# An antibody at the helical face of a SPOR domain

How does an antibody grip a helix whose surface is mostly polar? The site on this SPOR domain-containing protein, from a Gammaproteobacteria bacterium, mixes lysines and arginines with acidic side chains and a few hydrophobic ones. Any polar group that the antibody covers gives up water and needs something in return. The structures and binding effects described here all come from computation, and none from measurement.

Target sequence: MVGLPSGWVVRVGVFQIPENAKKRRSLLDENGFNVNLEETKLNGKTAIRVFLGPFSTEEEAERMKARAVMVTNDKAFVARYP

Starting antibody Fv: VH: QVQLVQSGAEVKKPGSSVKVSCKASGGTRNILRTSWVRQAPGQGLEWMGWIAPLTGKKNYAQKFQGRVIITADESSNTAYMELNSLKSEDTAVYYCAKKQVERDSKGLPIILGGFGIWGQGTMVTVSS VL: DIVLTQTPLSLPVSLGDQASISCRSSQSLVDIDGDTQLHWYLQKPGQSPKLLIYKASDRASGVPDRFSGSGSGTDFTLKISRVEAEDLGVYFCSQDLNYRQLTFGAGTKLELK

Here is the predicted structure of the unmutated complex.
């Protein structure tokens, strides 16, 4: 996303149905995470990626990943941003 | 089903402090942002602040900046609200509240909106 | 701060009446996702508030269908199609847009004539 600093993010889902991305954002925002959405592609179709951060270190992102998984009960992945 | 149980009523003198506890029980999953709301006798509801324990984030209502301290202890599933420099106008019932969590069709937790879970309230009386 | 103005402040009714309560916001309550962050509560004497309606129009679990919420943007209405004795109490609207400064309306007391 334009305007976000580089760093480490926690990807917490990619959704083709916008309502599901909104539900994911709402759940994580309720827990105080800094939640961002960006447009992407999934199997050639428009989708919405939901991610946390950026965080300044990979170690911080890994800790936040663990906490996010506790909340979502779903997979999450640490990645570079952009 | 999550229940919020608050500490008992308190009588305080002006200038002192009070610390009210709010323990979540009956399900520890999704110990979410806890908000504190007060209600003076015969008056409306007034939000004081919240804490998000998983991330450590807090936010206070401007009216209470400098007087309120909201904390949480994840190990005991308990949130606390401390109000300092008490005045007679701080006499109120103090509530903790959380949003309700439900499951979607895949069994994953989602937030509905609004405060669906409230503590029983803690009466704090400030008098000489 | 977002100000919520409720009208009326007192609403005398007979059982079986339709009741309508207004909440007006000083700013739009539509968030970035298009959800309206306006909620309604009922507080009975000596009790904690109880959530009735969230996101302007969605009924909370266990709330009878005689309660309905409507509106968008800045103007919102809570309707009770046929008032029952258990519906008496004080109704509050509330907003939590962006989690910065949550606010409540002043309340509307629904009471018997």
């Amino acid at each position: 996303m334009v305007g976000l600093p580089s760093g480490w993010v926690v990807r917490v889902g990619v959704f083709q149905i916008p309502e599901n991305a909104k539900k994911r954002r709402s759940l994580l925002d309720e827990n105080g995470f800094n939640v961002n959405l960006e447009e992407t592609k999934l199997n050639g179709k428009t989708a919405i990626r939901v991610f946390l951060g950026p965080f300044s270190t990979e170690e911080e992102a890994e800790r936040m990943k663990a906490r996010a998984v506790m909340v979502t009960n779903d997979k999450a992945f640490v990645a570079r941003y952009p | 089903q999550v229940q919020l149980v608050q500490s008992g009523a308190e009588v305080k003198k002006p200038g002192s402090s009070v610390k009210v506890s709010c323990k979540a029980s009956g399900g520890t999953r999704n110990i979410l942002r806890t908000s504190w709301v007060r209600q003076a006798p015969g008056q409306g509801l007034e939000w004081m602040g919240w804490i998000a324990p998983l991330t450590g984030k807090k936010n206070y209502a401007q009216k209470f900046q400098g007087r309120v301290i909201i904390t949480a202890d994840e190990s005991s599933n308990t949130a606390y609200m401390e109000l300092n420099s008490l005045k007679s106008e701080d006499t109120a019932v103090y509530y903790c509240a959380k949003k309700q969590v439900e499951r979607d069709s895949k069994g994953l937790p989602i937030i509905l909106g609004g405060f669906g879970i409230w503590g029983q309230g803690t009466m704090v009386t400030v008098s000489s | 701060d977002i100000v919520l103005t409720q009208t009326p402040l007192s609403l005398p009714v007979s059982l079986g009446d339709q009741a309508s309560i207004s909440c007006r916001s000083s700013q739009s309550l539509v968030d970035i996702d298009g959800d309206t962050q306006l909620h309604w509560y009922l507080q009975k004497p000596g009790q904690s508030p109880k959530l009735l309606i969230y996101k302007a129009s969605d009924r909370a679990s266990g709330v009878p269908d005689r309660f309905s919420g409507s509106g968008s943007g800045t103007d919102f209405t809570l309707k009770i199609s046929r008032v029952e004795a258990e519906d008496l109490g004080v109704y509050f609207c509330s907003q939590d847009l962006n989690y910065r400064q949550l606010t409540f309306g002043a309340g509307t007391k629904l009471e018997l004539k």

Antibody residues always carry HC (heavy chain) or LC (light chain), and residues without a prefix belong to the target. Numbering runs sequentially along each chain, without an antibody numbering scheme. Each mutant is built on, and compared with, the best design so far, called the template.

## The helix face around Leu27 and Glu30

We begin in CDR-H3 with HC Ile111→Ala, where the isoleucine rests against Leu27 and Glu30. Put simply, this change is predicted to make the antibody stick less tightly. Alanine still meets Glu30 but no longer reaches Leu27, so the likely cost is lost hydrophobic contact. The template stays.

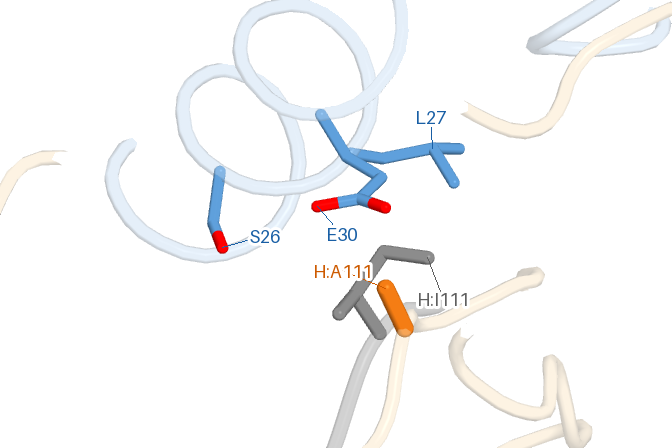
HC Ile111→Ala beside Ser26, Leu27 and Glu30, with the old side chain in gray, the new one in orange and target residues in blue. Only one of the repeated predictions is pictured each time, with dashes for its possible hydrogen bonds; a bond that most other predictions lack is treated as absent in the text.

HC Ile111→Tyr + LC Ile32→Leu replaces the same isoleucine along with one that only grazes Arg25. Of the two, template and mutant, the better predicted binder is the template. Tyrosine keeps both contacts and adds a hydrogen bond to Asn31, while the leucine makes no lasting contact and HC Pro109 leaves Thr72. The ring may be too bulky, although the two changes cannot be judged separately.

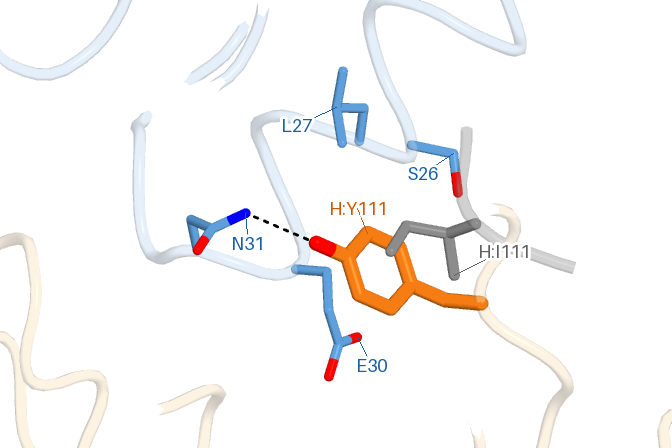
HC Ile111→Tyr with Ser26, Leu27, Glu30 and Asn31.

LC Tyr99→Phe removes the hydroxyl from a CDR-L3 residue that leans on Asp29 and hydrogen-bonds to Glu30. When it is introduced, the modelled complex is about as tight as before, and the template stays. Phenylalanine holds neither contact. An exposed hydrogen bond may be worth little because water can replace it.

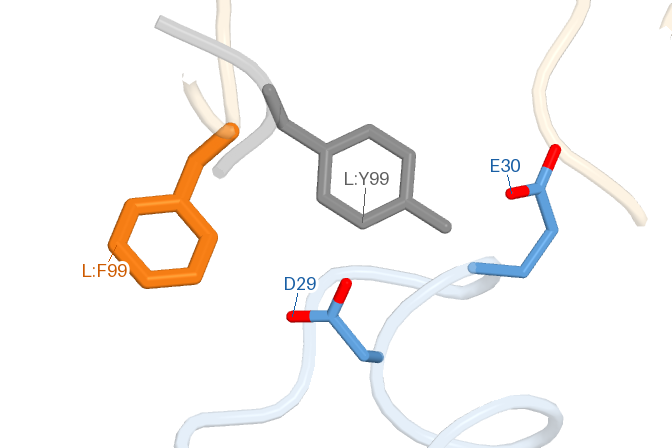
LC Tyr99→Phe near Asp29 and Glu30.

HC Ile111→Thr puts a smaller, partly polar side chain where isoleucine meets Leu27 and Glu30. For this mutant, predicted binding persists essentially unchanged, so it is not adopted. Threonine keeps both contacts. Like isoleucine, it branches at the β-carbon, which suggests that shape matters here more than hydrophobicity alone.

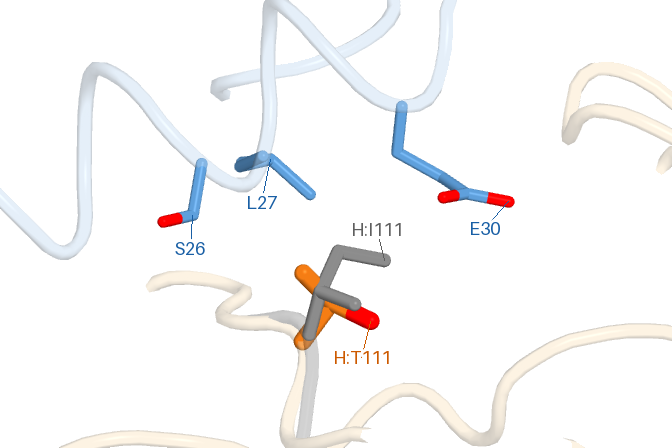
HC Ile111→Thr beside Ser26, Leu27 and Glu30.

## The charged patches and the end of the helix

LC Asp33→Arg reverses a charge in CDR-L1. The aspartate forms a salt bridge with Arg25, lies against it and Lys22, and hydrogen-bonds to Lys22 through its backbone. The prediction is far looser binding than the template's, and the change is dropped. Arginine keeps the Lys22 contacts and gains a hydrogen bond to Ser26, but it brings positive charge close to Arg25. Repulsion in place of attraction is the likely cause, and two heavy-chain links, to Glu30 and Gly32, also disappear.

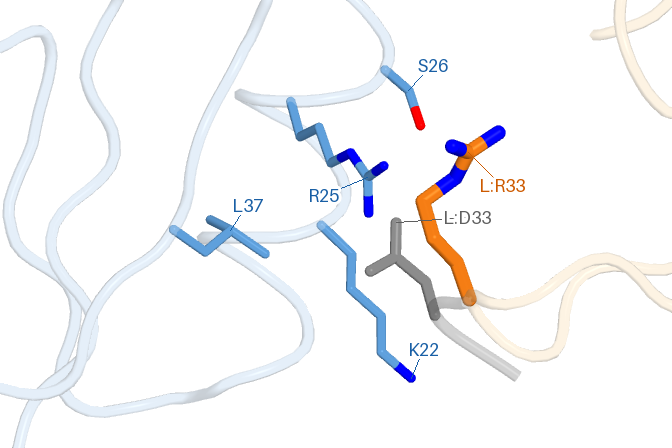
LC Asp33→Arg with Lys22, Arg25, Ser26 and Leu37.

HC Arg33→His + HC Thr55→Ser alters two residues at the helix end. The arginine lies on Glu30, forms a salt bridge with it, and hydrogen-bonds to the backbone of Asp29 and Glu30. The threonine hydrogen-bonds to the Asn31 backbone and covers Gly32 and Phe33. Edited this way, the antibody is expected to bind much less strongly, so the template stands. The mutant has no reliably modelled position on the target, so we can neither read its contacts nor blame one change.

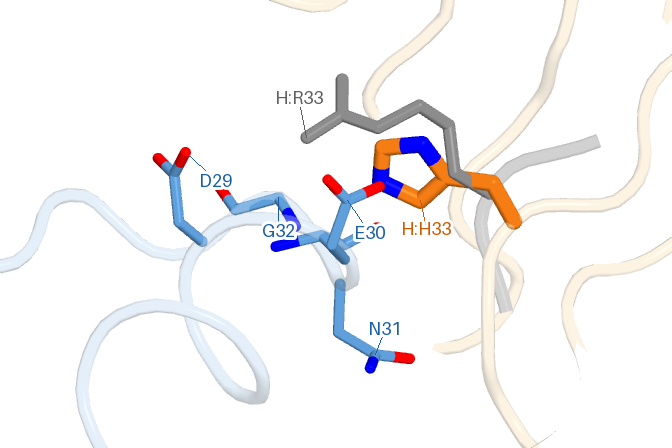
HC Arg33→His with Asp29, Glu30, Asn31 and Gly32.

LC Ile32→Asp puts an acid where isoleucine brushes Arg25. Put simply, the antibody is predicted to stick just as before, and the template stays. Aspartate also only brushes Arg25, so an opposite charge nearby apparently adds little without a real salt bridge.

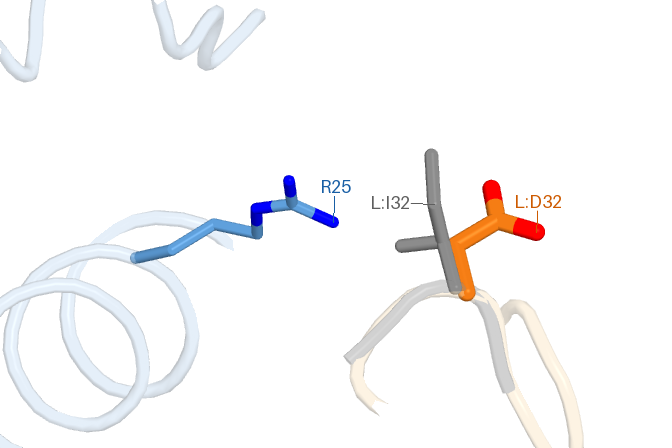
LC Ile32→Asp near Arg25.

HC Asn30→Gln + LC Tyr99→Leu changes a residue with no lasting target contact, plus the tyrosine that touches Asp29 and Glu30. Neither template nor mutant is the clearly better predicted binder, so we keep the template. Neither new side chain engages the target, which again suggests that the tyrosine is dispensable.

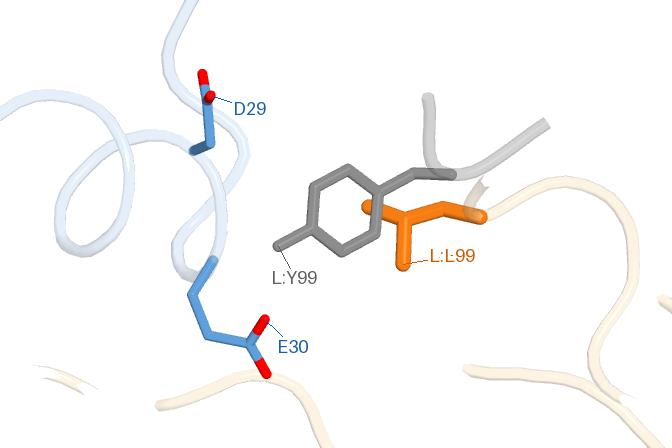
LC Tyr99→Leu near Asp29 and Glu30.

HC Arg33→Asn shortens and neutralizes the arginine that pairs with Glu30 and bonds to the helix backbone. When it is introduced, the computed complex is about as tight, and the template stays. Asparagine retains only a hydrogen bond to the Glu30 backbone. New hydrogen bonds, from HC Asn30 to the Val71 backbone and from the HC Leu32 backbone to Asn31, may compensate. Positive charge at this position seems not to be essential.

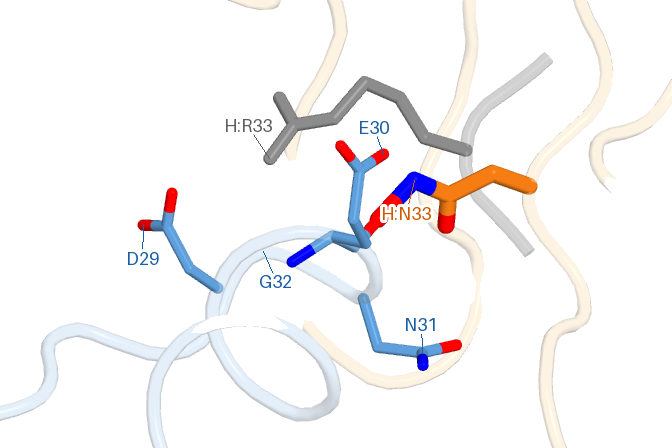
HC Arg33→Asn with Asp29, Glu30, Asn31 and Gly32.

LC Asp33→Leu replaces the partner of Lys22 and Arg25 with an uncharged side chain of similar shape. For this mutant, binding probably deteriorates, and it is set aside. Leucine keeps the packing and the backbone hydrogen bond but cannot form the salt bridge. The predicted order of aspartate, then leucine, then arginine points to charge as the deciding property.

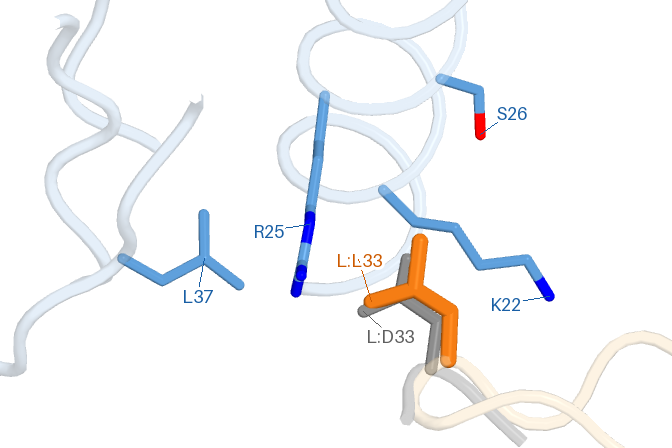
LC Asp33→Leu with Lys22, Arg25, Ser26 and Leu37.

## The heavy-chain loops between Leu27 and Val71

HC Pro109→Ala removes a CDR-H3 ring that sits against Leu27 and Thr72. The mutant is probably a tighter binder and becomes the template. Alanine touches only Leu27, but HC Asp104 gains a salt bridge with Lys23, HC Leu108 reaches Asn20, and HC Leu54 meets Phe33. Some contacts lapse, including the salt bridge from HC Arg33 to Glu30. Proline restricts the backbone, so removing it may let the loop settle better along the helix.

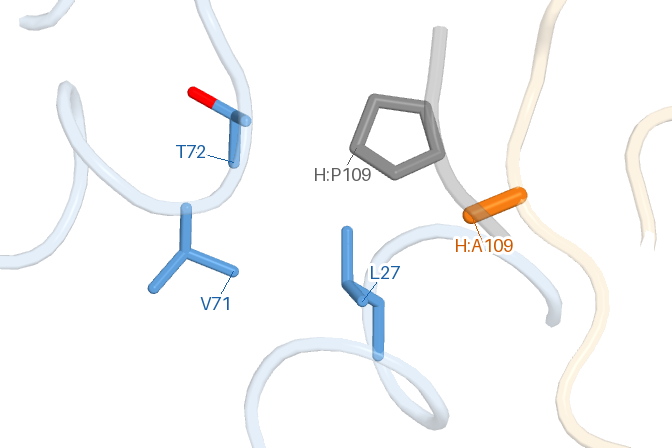
HC Pro109→Ala with Leu27, Val71 and Thr72.

HC Ile31→Pro replaces a CDR-H1 residue that rests on Val71 in this template. With this change, the antibody is expected to bind less strongly, so we keep the isoleucine. Proline only skims Asn31 and Val71, and HC Leu54 loses Phe33. Poorer hydrophobic contact, perhaps with a constrained loop, would explain the result.

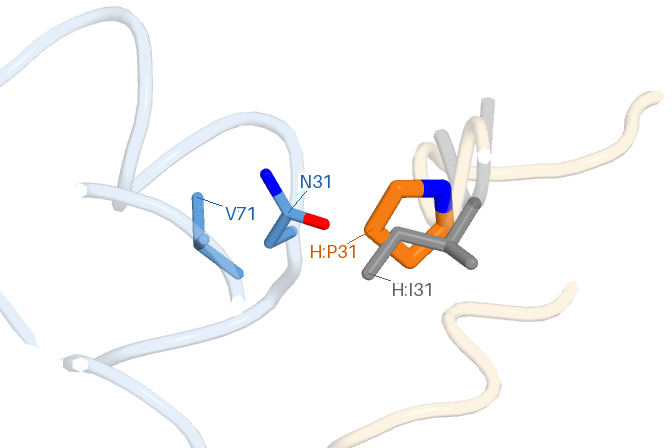
HC Ile31→Pro near Asn31 and Val71.

HC Leu54→Ile + HC Ile111→Val changes two aliphatic residues. The leucine now touches Phe33, Arg67 and Val71, and the isoleucine touches Ser26, Leu27 and Glu30. Put simply, the pair is predicted to make the antibody stick more tightly, and both changes enter the template. HC Ile54 keeps the leucine's partners and adds Asn31 and Met70, while HC Val111 retains Leu27 and Glu30. A closer fit is plausible, but neither change is tested alone, so the credit belongs to the pair.

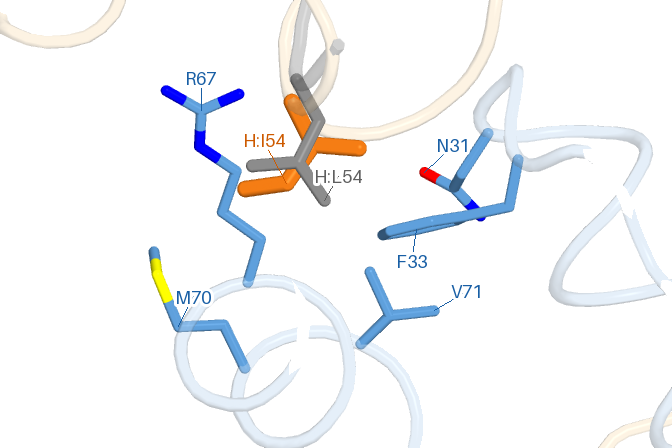
HC Leu54→Ile with Asn31, Phe33, Arg67, Met70 and Val71.

HC Leu32→Gly removes a side chain that lies against Glu30. Of template and mutant, the better predicted binder is the mutant, which becomes the template. The glycine backbone hydrogen-bonds to Asn31, and the backbone of HC Arg33 now bonds to Glu30. HC Ile54 loses Met70, and LC Tyr99 loses its hydrogen bond. Glycine's small size and flexibility probably let the main chain approach the helix end.

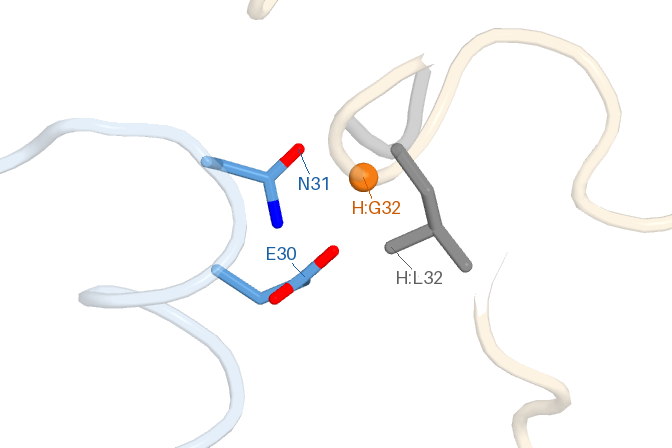
HC Leu32→Gly beside Glu30 and Asn31.

## The rim near Asn20, Lys23 and Asp29

HC Ile110→Tyr puts an aromatic ring where isoleucine lies along Lys23. When it is introduced, the modelled complex is about as tight, and the template stays. Tyrosine also rests on Lys23, and HC Val101 picks up Leu27. Either side chain seems able to cover the lysine's hydrocarbon stem.

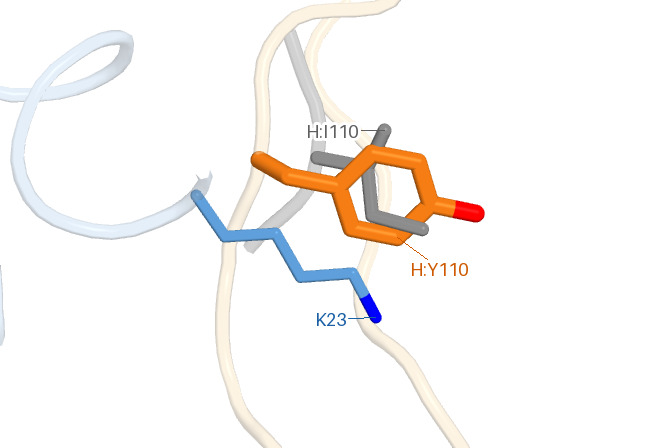
HC Ile110→Tyr against Lys23.

LC Tyr99→Ser shrinks a residue that by now only grazes Asp29. For this mutant, predicted binding remains much the same, so it is not adopted. Serine makes no lasting contact. HC Arg33 gains a salt bridge with Asp29 while HC Lys57 loses its hydrogen bond to the Gly32 backbone, and these shifts may cancel.

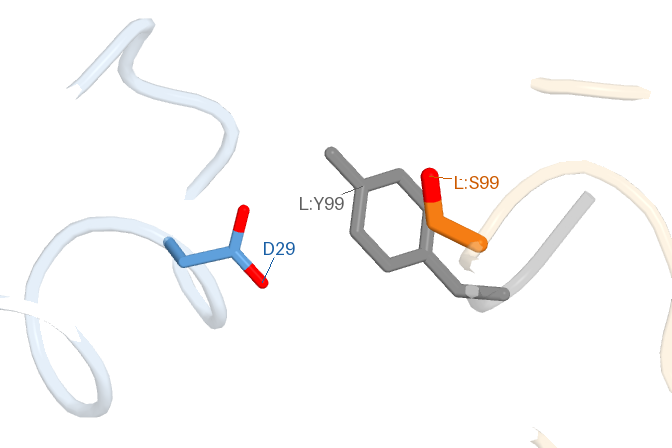
LC Tyr99→Ser near Asp29.

HC Lys106→Asp reverses the charge of a residue that just brushes Asn20. The mutant is probably indistinguishable from the template in binding, and the template stays. Aspartate does not engage the target, so this position likely faces mostly solvent.

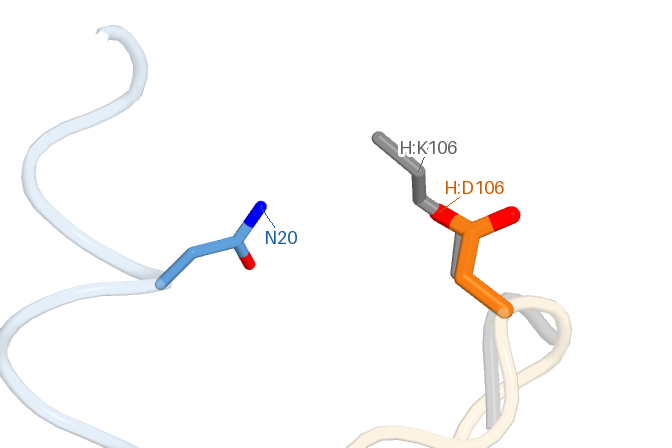
HC Lys106→Asp near Asn20.

## The whole interface

The best design carries HC Leu32→Gly + HC Leu54→Ile + HC Pro109→Ala + HC Ile111→Val. It is predicted to bind far better than the starting antibody, and its interface is modelled with confidence.

Final sequence: VH: QVQLVQSGAEVKKPGSSVKVSCKASGGTRNIGRTSWVRQAPGQGLEWMGWIAPITGKKNYAQKFQGRVIITADESSNTAYMELNSLKSEDTAVYYCAKKQVERDSKGLAIVLGGFGIWGQGTMVTVSS VL: DIVLTQTPLSLPVSLGDQASISCRSSQSLVDIDGDTQLHWYLQKPGQSPKLLIYKASDRASGVPDRFSGSGSGTDFTLKISRVEAEDLGVYFCSQDLNYRQLTFGAGTKLELK

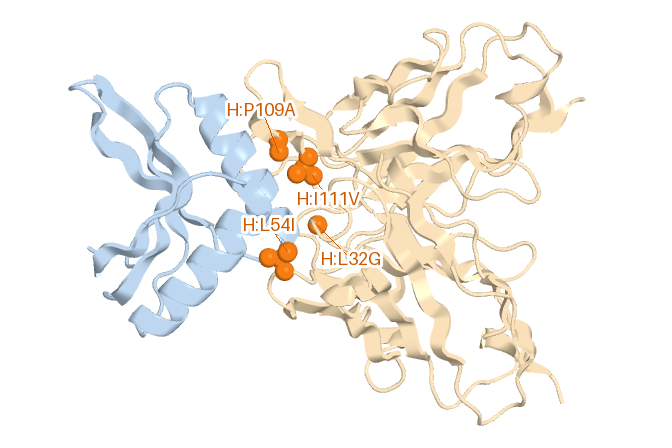
The final complex, with the target in pale blue, the antibody in pale orange and side chains that differ from the start as orange spheres.

The predictions favor acids opposite the target's basic patch, above all LC Asp33 at Arg25, with HC Asp104 reaching Lys23. Over Leu27 they favor a compact β-branched residue at HC 111 and alanine over proline at HC 109. Around Phe33 and Val71, they favor isoleucine at HC 31 and, together with HC Val111, at HC 54.

At the helix end, the models favor glycine at HC 32 and hydrogen bonds to the target's backbone from HC Arg33, HC Thr55 and HC Lys57. HC Lys99 and HC Arg33 pair with Glu30, although asparagine is tolerated at HC 33. The changes tried alone at LC 32, LC 99, HC 106 and HC 110 make little predicted difference.

The predictions argue against losing or reversing the charge at LC 33, against alanine and possibly a bulky ring at HC 111, against proline at HC 31, and against combining histidine at HC 33 with serine at HC 55.